Engineer: The target is the sigma-G-dependent sporulation-specific SASP protein from Bacillus subtilis.

Target sequence: MDVTLGYLRESLSNHLENEVCQRICKKMLAKRYANEEEFVKDLDDNEMSFLNHVLEKEIKYAQNEQDQKRAKELNEVYELLL

Starting minibinder: SLEALKKLEMNMNFLKDVFEIYLGFLEEDGKDPQAAEDVKGVLKALEVKDLEKKAKISDALMKVVARAMAKSSSKEQFFKDALKGAIEALAKIN

Everything said here about structures and binding comes from computed predictions, not measurements.

In the first round, what does M10N in the binder's helix 1 do?

Analyst: It is predicted to be harmless, with no gain. Methionine lies against target E19 and Q22, whereas the design with the shorter, polar asparagine cannot be placed reliably, so its contacts are uncertain. The starting design remains the running best.

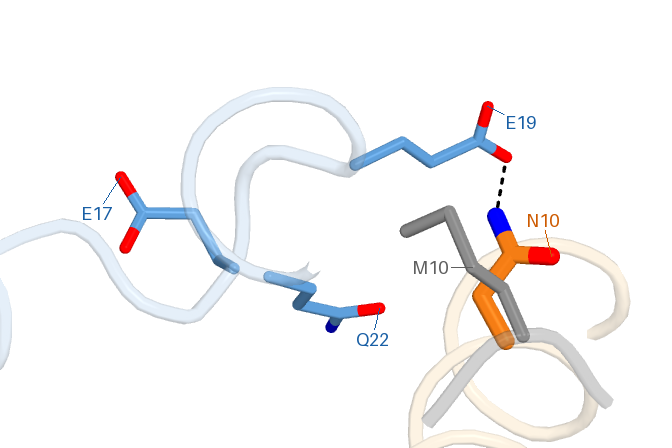
Binder M10N with target E17, E19 and Q22, showing the old side chain in gray, the new in orange and target residues in blue. Throughout, dashed lines are the polar contacts of just the one model drawn; some don't hold up in repeat predictions, and the text doesn't count them.

Engineer: And glutamine there, M10Q?

Analyst: This too is predicted to be harmless, and is not kept. Glutamine still reaches target E19 but not Q22. Binder K7 gains a hydrogen bond to the target's E17 backbone, perhaps offsetting helix 1 contacts lost at target C25, L29 and A30.

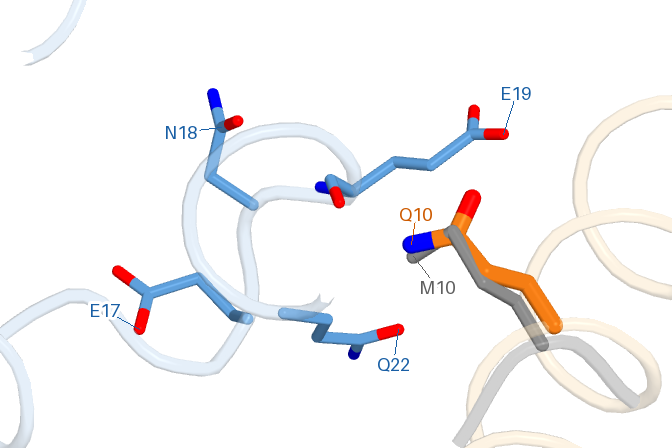
M10Q beside target E17, N18, E19 and Q22.

Engineer: What about D81F in helix 4?

Analyst: The prediction is neutral, so aspartate stays. Phenylalanine gives up the salt bridge to target R9 but still rests against it, while binder K7 and K92 pick up contacts with target E17. That salt bridge appears dispensable.

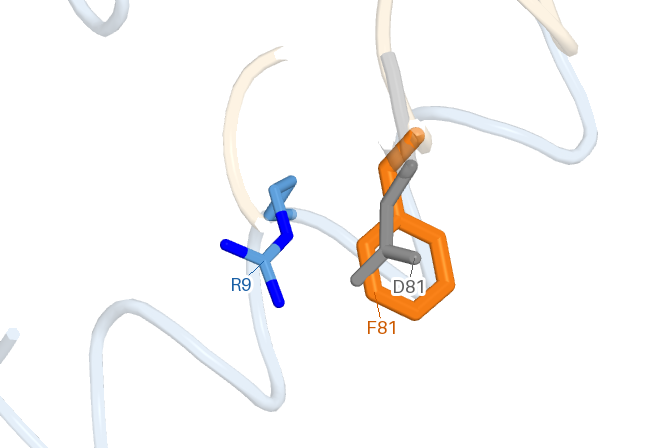
D81F with target R9.

Engineer: How do F14N in helix 1 and F78L and A82Y in helix 4 fare together?

Analyst: They are predicted to be harmful. Binder F14 sits among target L16, Q22, C25 and K26, binder F78 meets target M1, R9, M28 and L29, and binder A82 also touches that leucine. The variant has no dependable placement. Losing two rings may cost nonpolar contact, and tyrosine may crowd the site, but these effects cannot be separated.

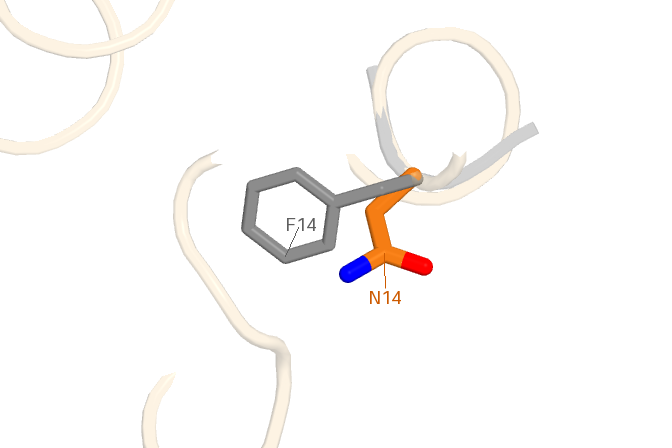
F14N, with the old binder laid onto the new pose.

Engineer: What does M10H do?

Analyst: Histidine is predicted to be harmful. Methionine's contacts with target E19 and Q22 give way to an uncertain pose. Since asparagine and glutamine are tolerated, the rigid ring is a likelier cause than polarity.

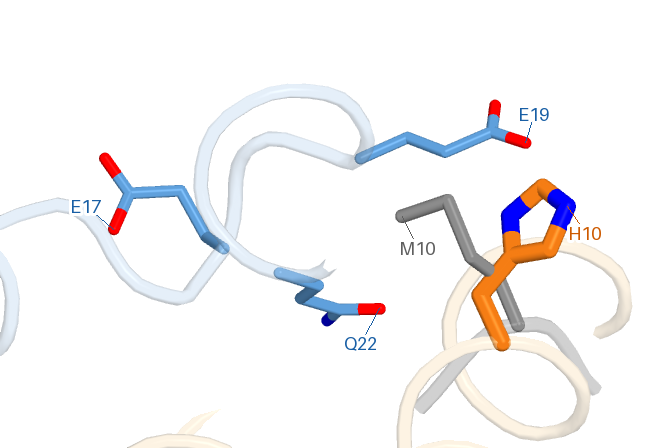
M10H near target E17, E19 and Q22.

Engineer: And F14Q combined with F79Y and D81Y in helix 4?

Analyst: That set is predicted to be harmful, and leaves the binder's position unresolved. It makes binder position 14 polar, adds a hydroxyl to a ring touching target L29 and removes the salt bridge to target R9. D81F loses that bridge harmlessly, so the other changes are more suspect, though neither is isolated.

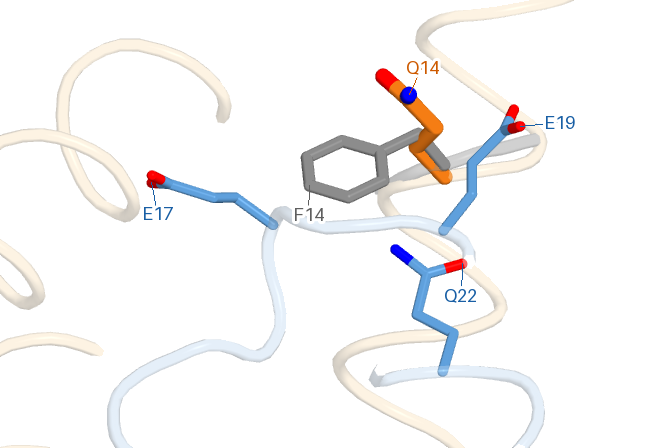
F14Q with target E17, E19 and Q22, the old binder overlaid on the new pose.

Engineer: What happens with I21W, further along helix 1?

Analyst: The substitution is predicted to be harmful. Isoleucine fits against target L29 and A30, while tryptophan yields no trustworthy arrangement. Its double ring may be too bulky for this spot.

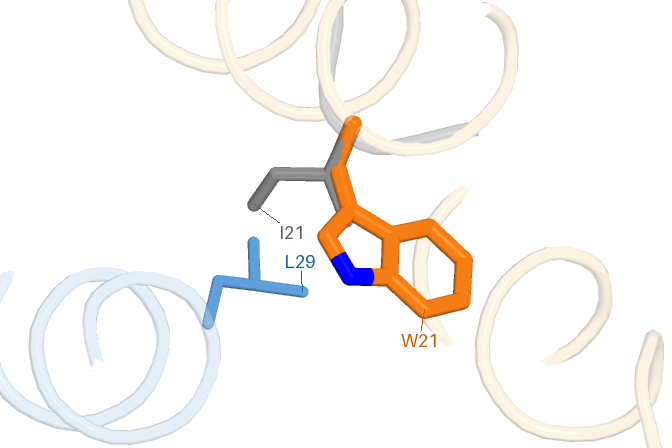
I21W with target L29, the old binder superimposed on the new pose.

Engineer: How about N11F and D17E in helix 1, plus F78Y?

Analyst: Together they are predicted to be harmful. Binder N11 hydrogen-bonds to target Q22, which a phenylalanine side chain cannot do. Binder D17 forms a salt bridge with target K26, where glutamate keeps the charge but alters the reach, and tyrosine adds a hydroxyl to the ring by target M28 and L29. With no reliable new pose, the cause stays open.

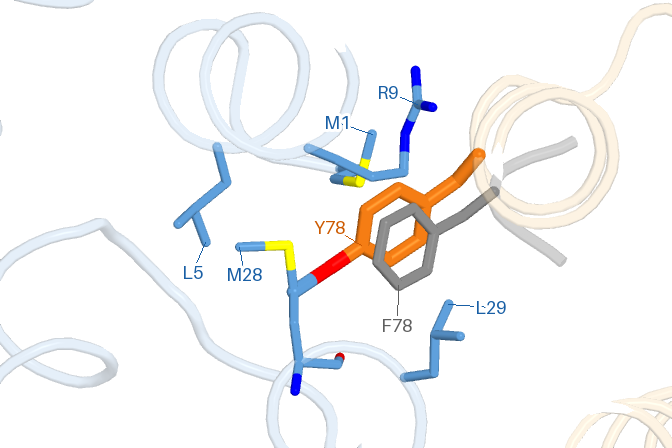
F78Y among target M1, L5, R9, M28 and L29.

Engineer: What comes of F14L, I21Q and F79I together?

Analyst: They are predicted to be very helpful, and the variant becomes the running best. Binder L14 retains only target Q22 and K26, and binder I79 loses steady contact. Binder Q21 stays against target L29 and A30, adding a hydrogen bond to the A30 backbone. The pose also shifts: M69 in binder helix 3 now meets target R9, L12 and S13, while binder F78 leaves target M1, R9 and M28. This round alone cannot credit any one substitution.

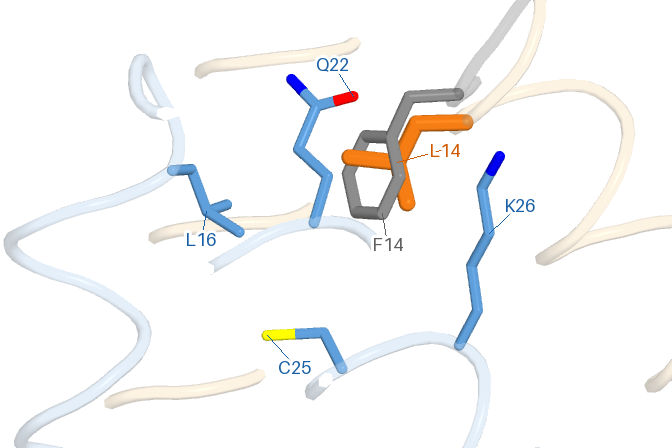
F14L with target L16, Q22, C25 and K26.

Engineer: From that design, what does L14F do?

Analyst: Restoring phenylalanine is predicted to be helpful, and it is carried forward. The ring regains target L16 and C25 alongside Q22 and K26, probably filling the site better than leucine. The gain comes even though binder Q21 loses its hydrogen bond.

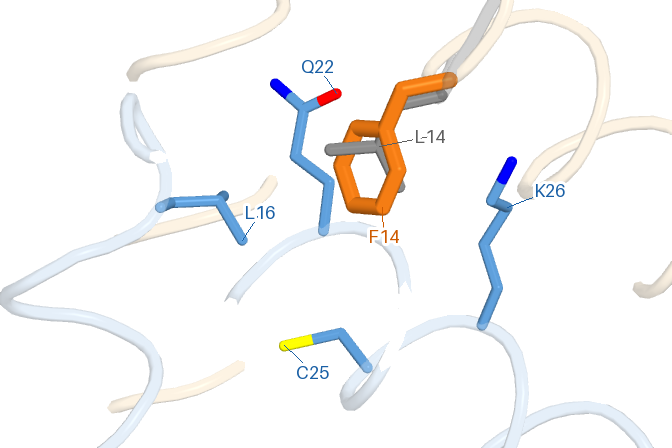
L14F with target L16, Q22, C25 and K26.

Engineer: And N11K, F14L and Q21E, all in helix 1?

Analyst: The combination is predicted to be very harmful, with no clear docking position. It replaces the asparagine bonded to target Q22 with a positive residue and puts a negative one where glutamine meets target A30. Leucine is already the poorer choice at binder position 14, but the charges' share is unknown.

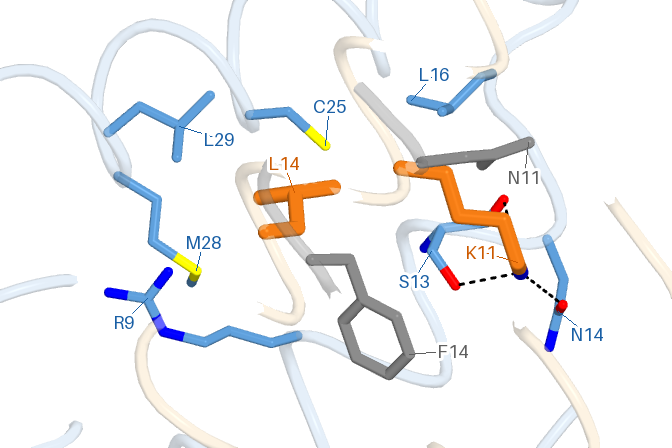
F14L and N11K with target residues including R9, L16, C25 and L29, the old binder laid onto the new pose.

Engineer: What about S74Y, in the loop before helix 4?

Analyst: On its own it is predicted to be very harmful. Serine only grazes target M1 and R9, and the tyrosine variant cannot be positioned with confidence. The loop may lack room for a large ring.

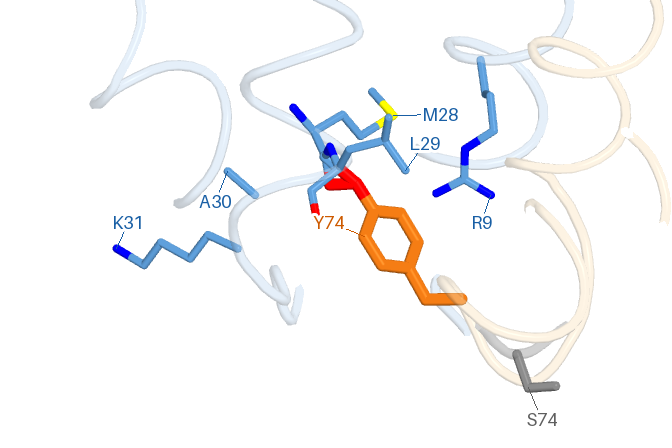
S74Y with target R9 and M28 through K31, the old binder overlaid on the new pose.

Engineer: How do K7Y in helix 1 and K75W and F78N in helix 4 turn out?

Analyst: These are predicted to be very harmful. Beforehand, binder K7 brushes target E17, binder K75 hydrogen-bonds to the target's L29 backbone, and binder F78 leans on that leucine. Afterwards the pose is uncertain. Asparagine would cover leucine poorly, though either new aromatic residue could also be responsible.

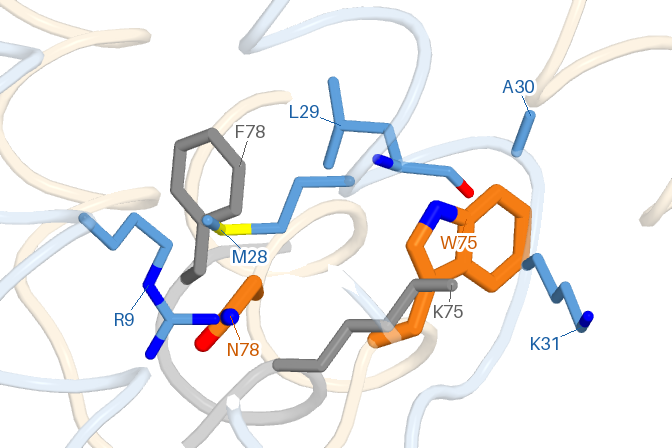
K75W and F78N with target R9 and M28 through K31.

Engineer: What does Q21I do?

Analyst: It is predicted to be harmless but no better, so glutamine stays. Isoleucine touches target L29 as well as A30, and binder I79 also reaches L29, while binder M69 loses target L12. These changes may roughly cancel.

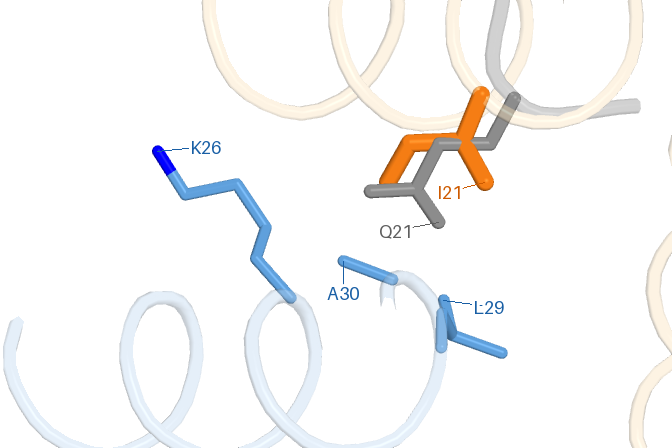
Q21I beside target K26, L29 and A30.

Engineer: And I79F?

Analyst: This one is predicted to be helpful and joins the running best. Isoleucine has no lasting target contact, whereas phenylalanine lightly touches target L29, a thin explanation for the gain. The design now differs from the start only by I21Q, which points to glutamine as useful. Yet it shows no advantage alongside binder I79, so its value seems to depend on context.

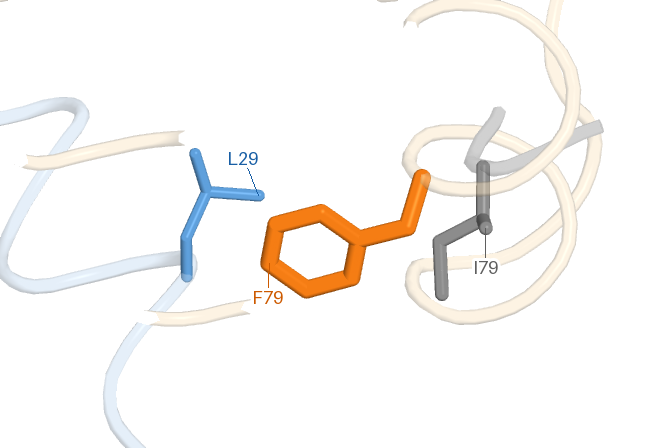
I79F with target L29.

Engineer: What is the result of F14R?

Analyst: Arginine is predicted to be very harmful. The ring's contacts with target L16, Q22 and K26 give way to an unreliable pose. A flexible, charged side chain probably suits this site badly, given the nonpolar leucine and positive lysine.

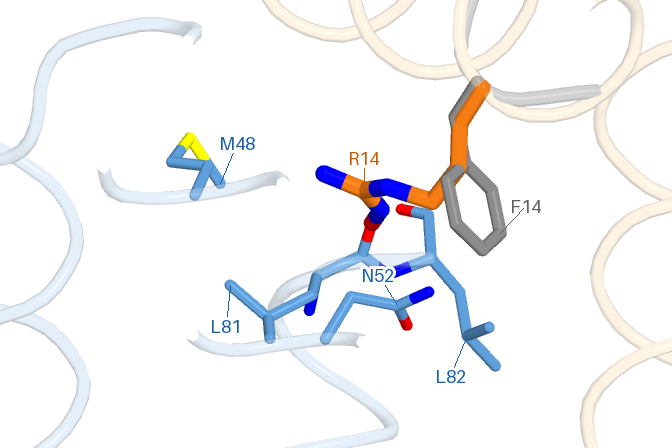
F14R with target M48, N52, L81 and L82, the old binder superimposed on the new pose.

Engineer: How about K75P, at the beginning of helix 4?

Analyst: Proline is predicted to be helpful, and is kept. Lysine's contact with target L29 and hydrogen bond to its backbone disappear, leaving a glancing touch on target R9, and binder Q21 also loses L29. The contacts do not explain the gain. Proline often suits a helix's first turn, so it may steady the binder's shape.

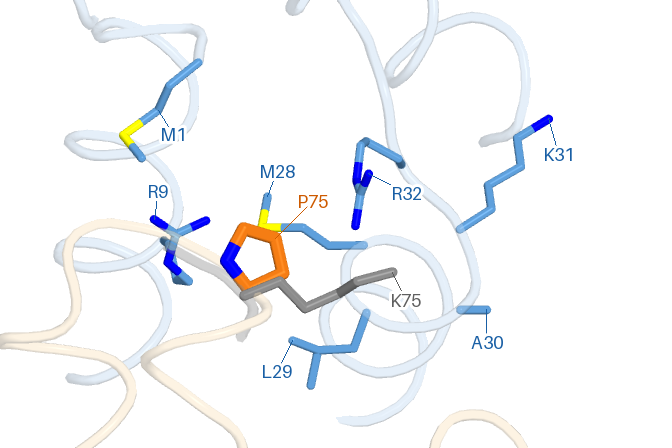
K75P with target M1, R9 and M28 through R32.

Engineer: What does D32N do, in the loop after helix 1?

Analyst: It is predicted to be harmless, and the running best is unchanged. Neither side chain holds a contact with the target. Elsewhere, binder F25 gains target A30, while binder K7 loses target E17 and binder E76 loses its salt bridge to target R32.

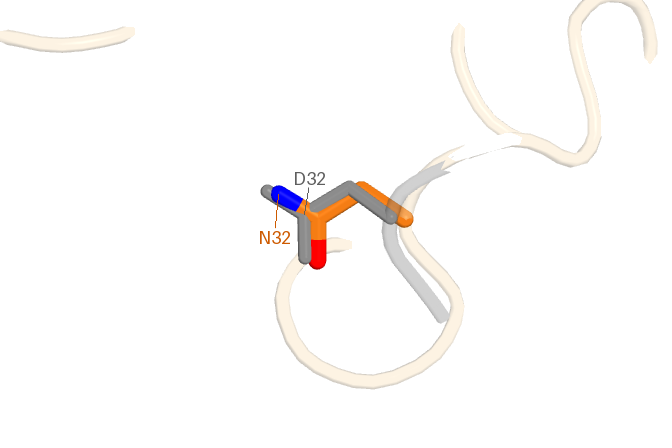
D32N, with no target residue near enough to draw.

Engineer: And F25L in helix 1?

Analyst: That substitution is predicted to be harmful. Phenylalanine skims target L29 and A30, but leucine makes no steady contact. Binder F14, Q21 and M69 lose target C25, A30 and L12 respectively. New hydrogen bonds to the target backbone at E17 and L29, and a contact from binder V65 to target L16, apparently do not compensate. The ring may help seat its neighbors.

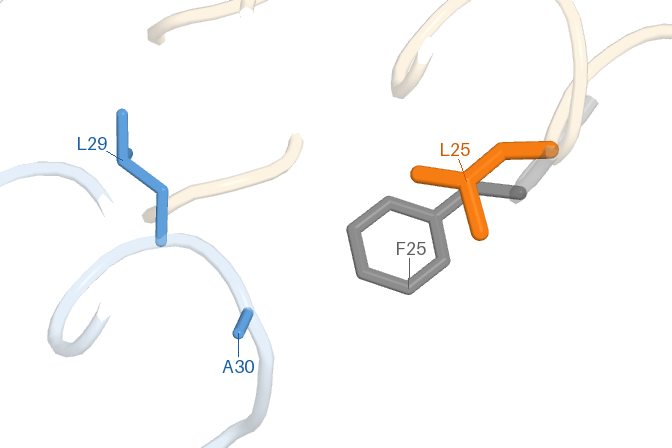
F25L beside target L29 and A30.

Engineer: Which design is best overall?

Analyst: The one carrying I21Q and K75P, predicted to be far better than the start: SLEALKKLEMNMNFLKDVFEQYLGFLEEDGKDPQAAEDVKGVLKALEVKDLEKKAKISDALMKVVARAMAKSSSPEQFFKDALKGAIEALAKIN

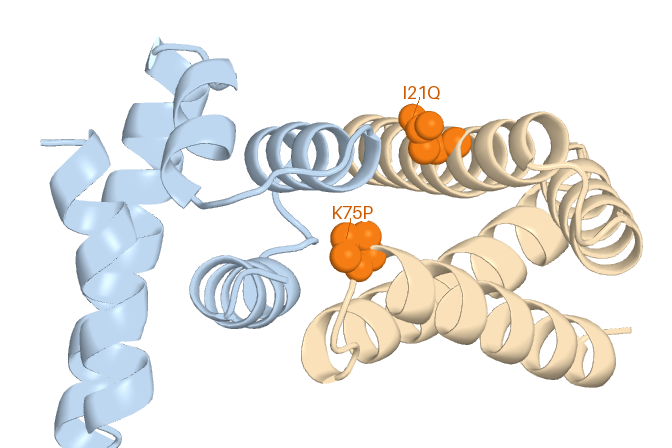
The whole final complex, with the target pale blue, the binder pale orange and the side chains from I21Q and K75P as orange spheres.

Engineer: What does this target want from a binder?

Analyst: The predictions favor nonpolar contacts edged with polar ones. The clearest preference is phenylalanine at binder position 14, against target L16, Q22, C25 and K26. Binder F78 and F79 cover target L29, with phenylalanine preferred to isoleucine at 79. Binder M62 and M69 meet target L16, and M69 extends to target R9, L12, S13 and C25, though neither methionine is varied.

Around these, binder N11 hydrogen-bonds to target Q22, and binder D17 and E76 pair with target K26 and R32, none of them tested alone. The predictions also favor binder Q21 beside target A30, proline at binder position 75 and phenylalanine at 25. Binder positions 10, 32 and 81 allow some change.

In the binder, the predictions argue against arginine or a smaller side chain at 14, histidine at 10, leucine at 25, and bulky rings at 21 or 74.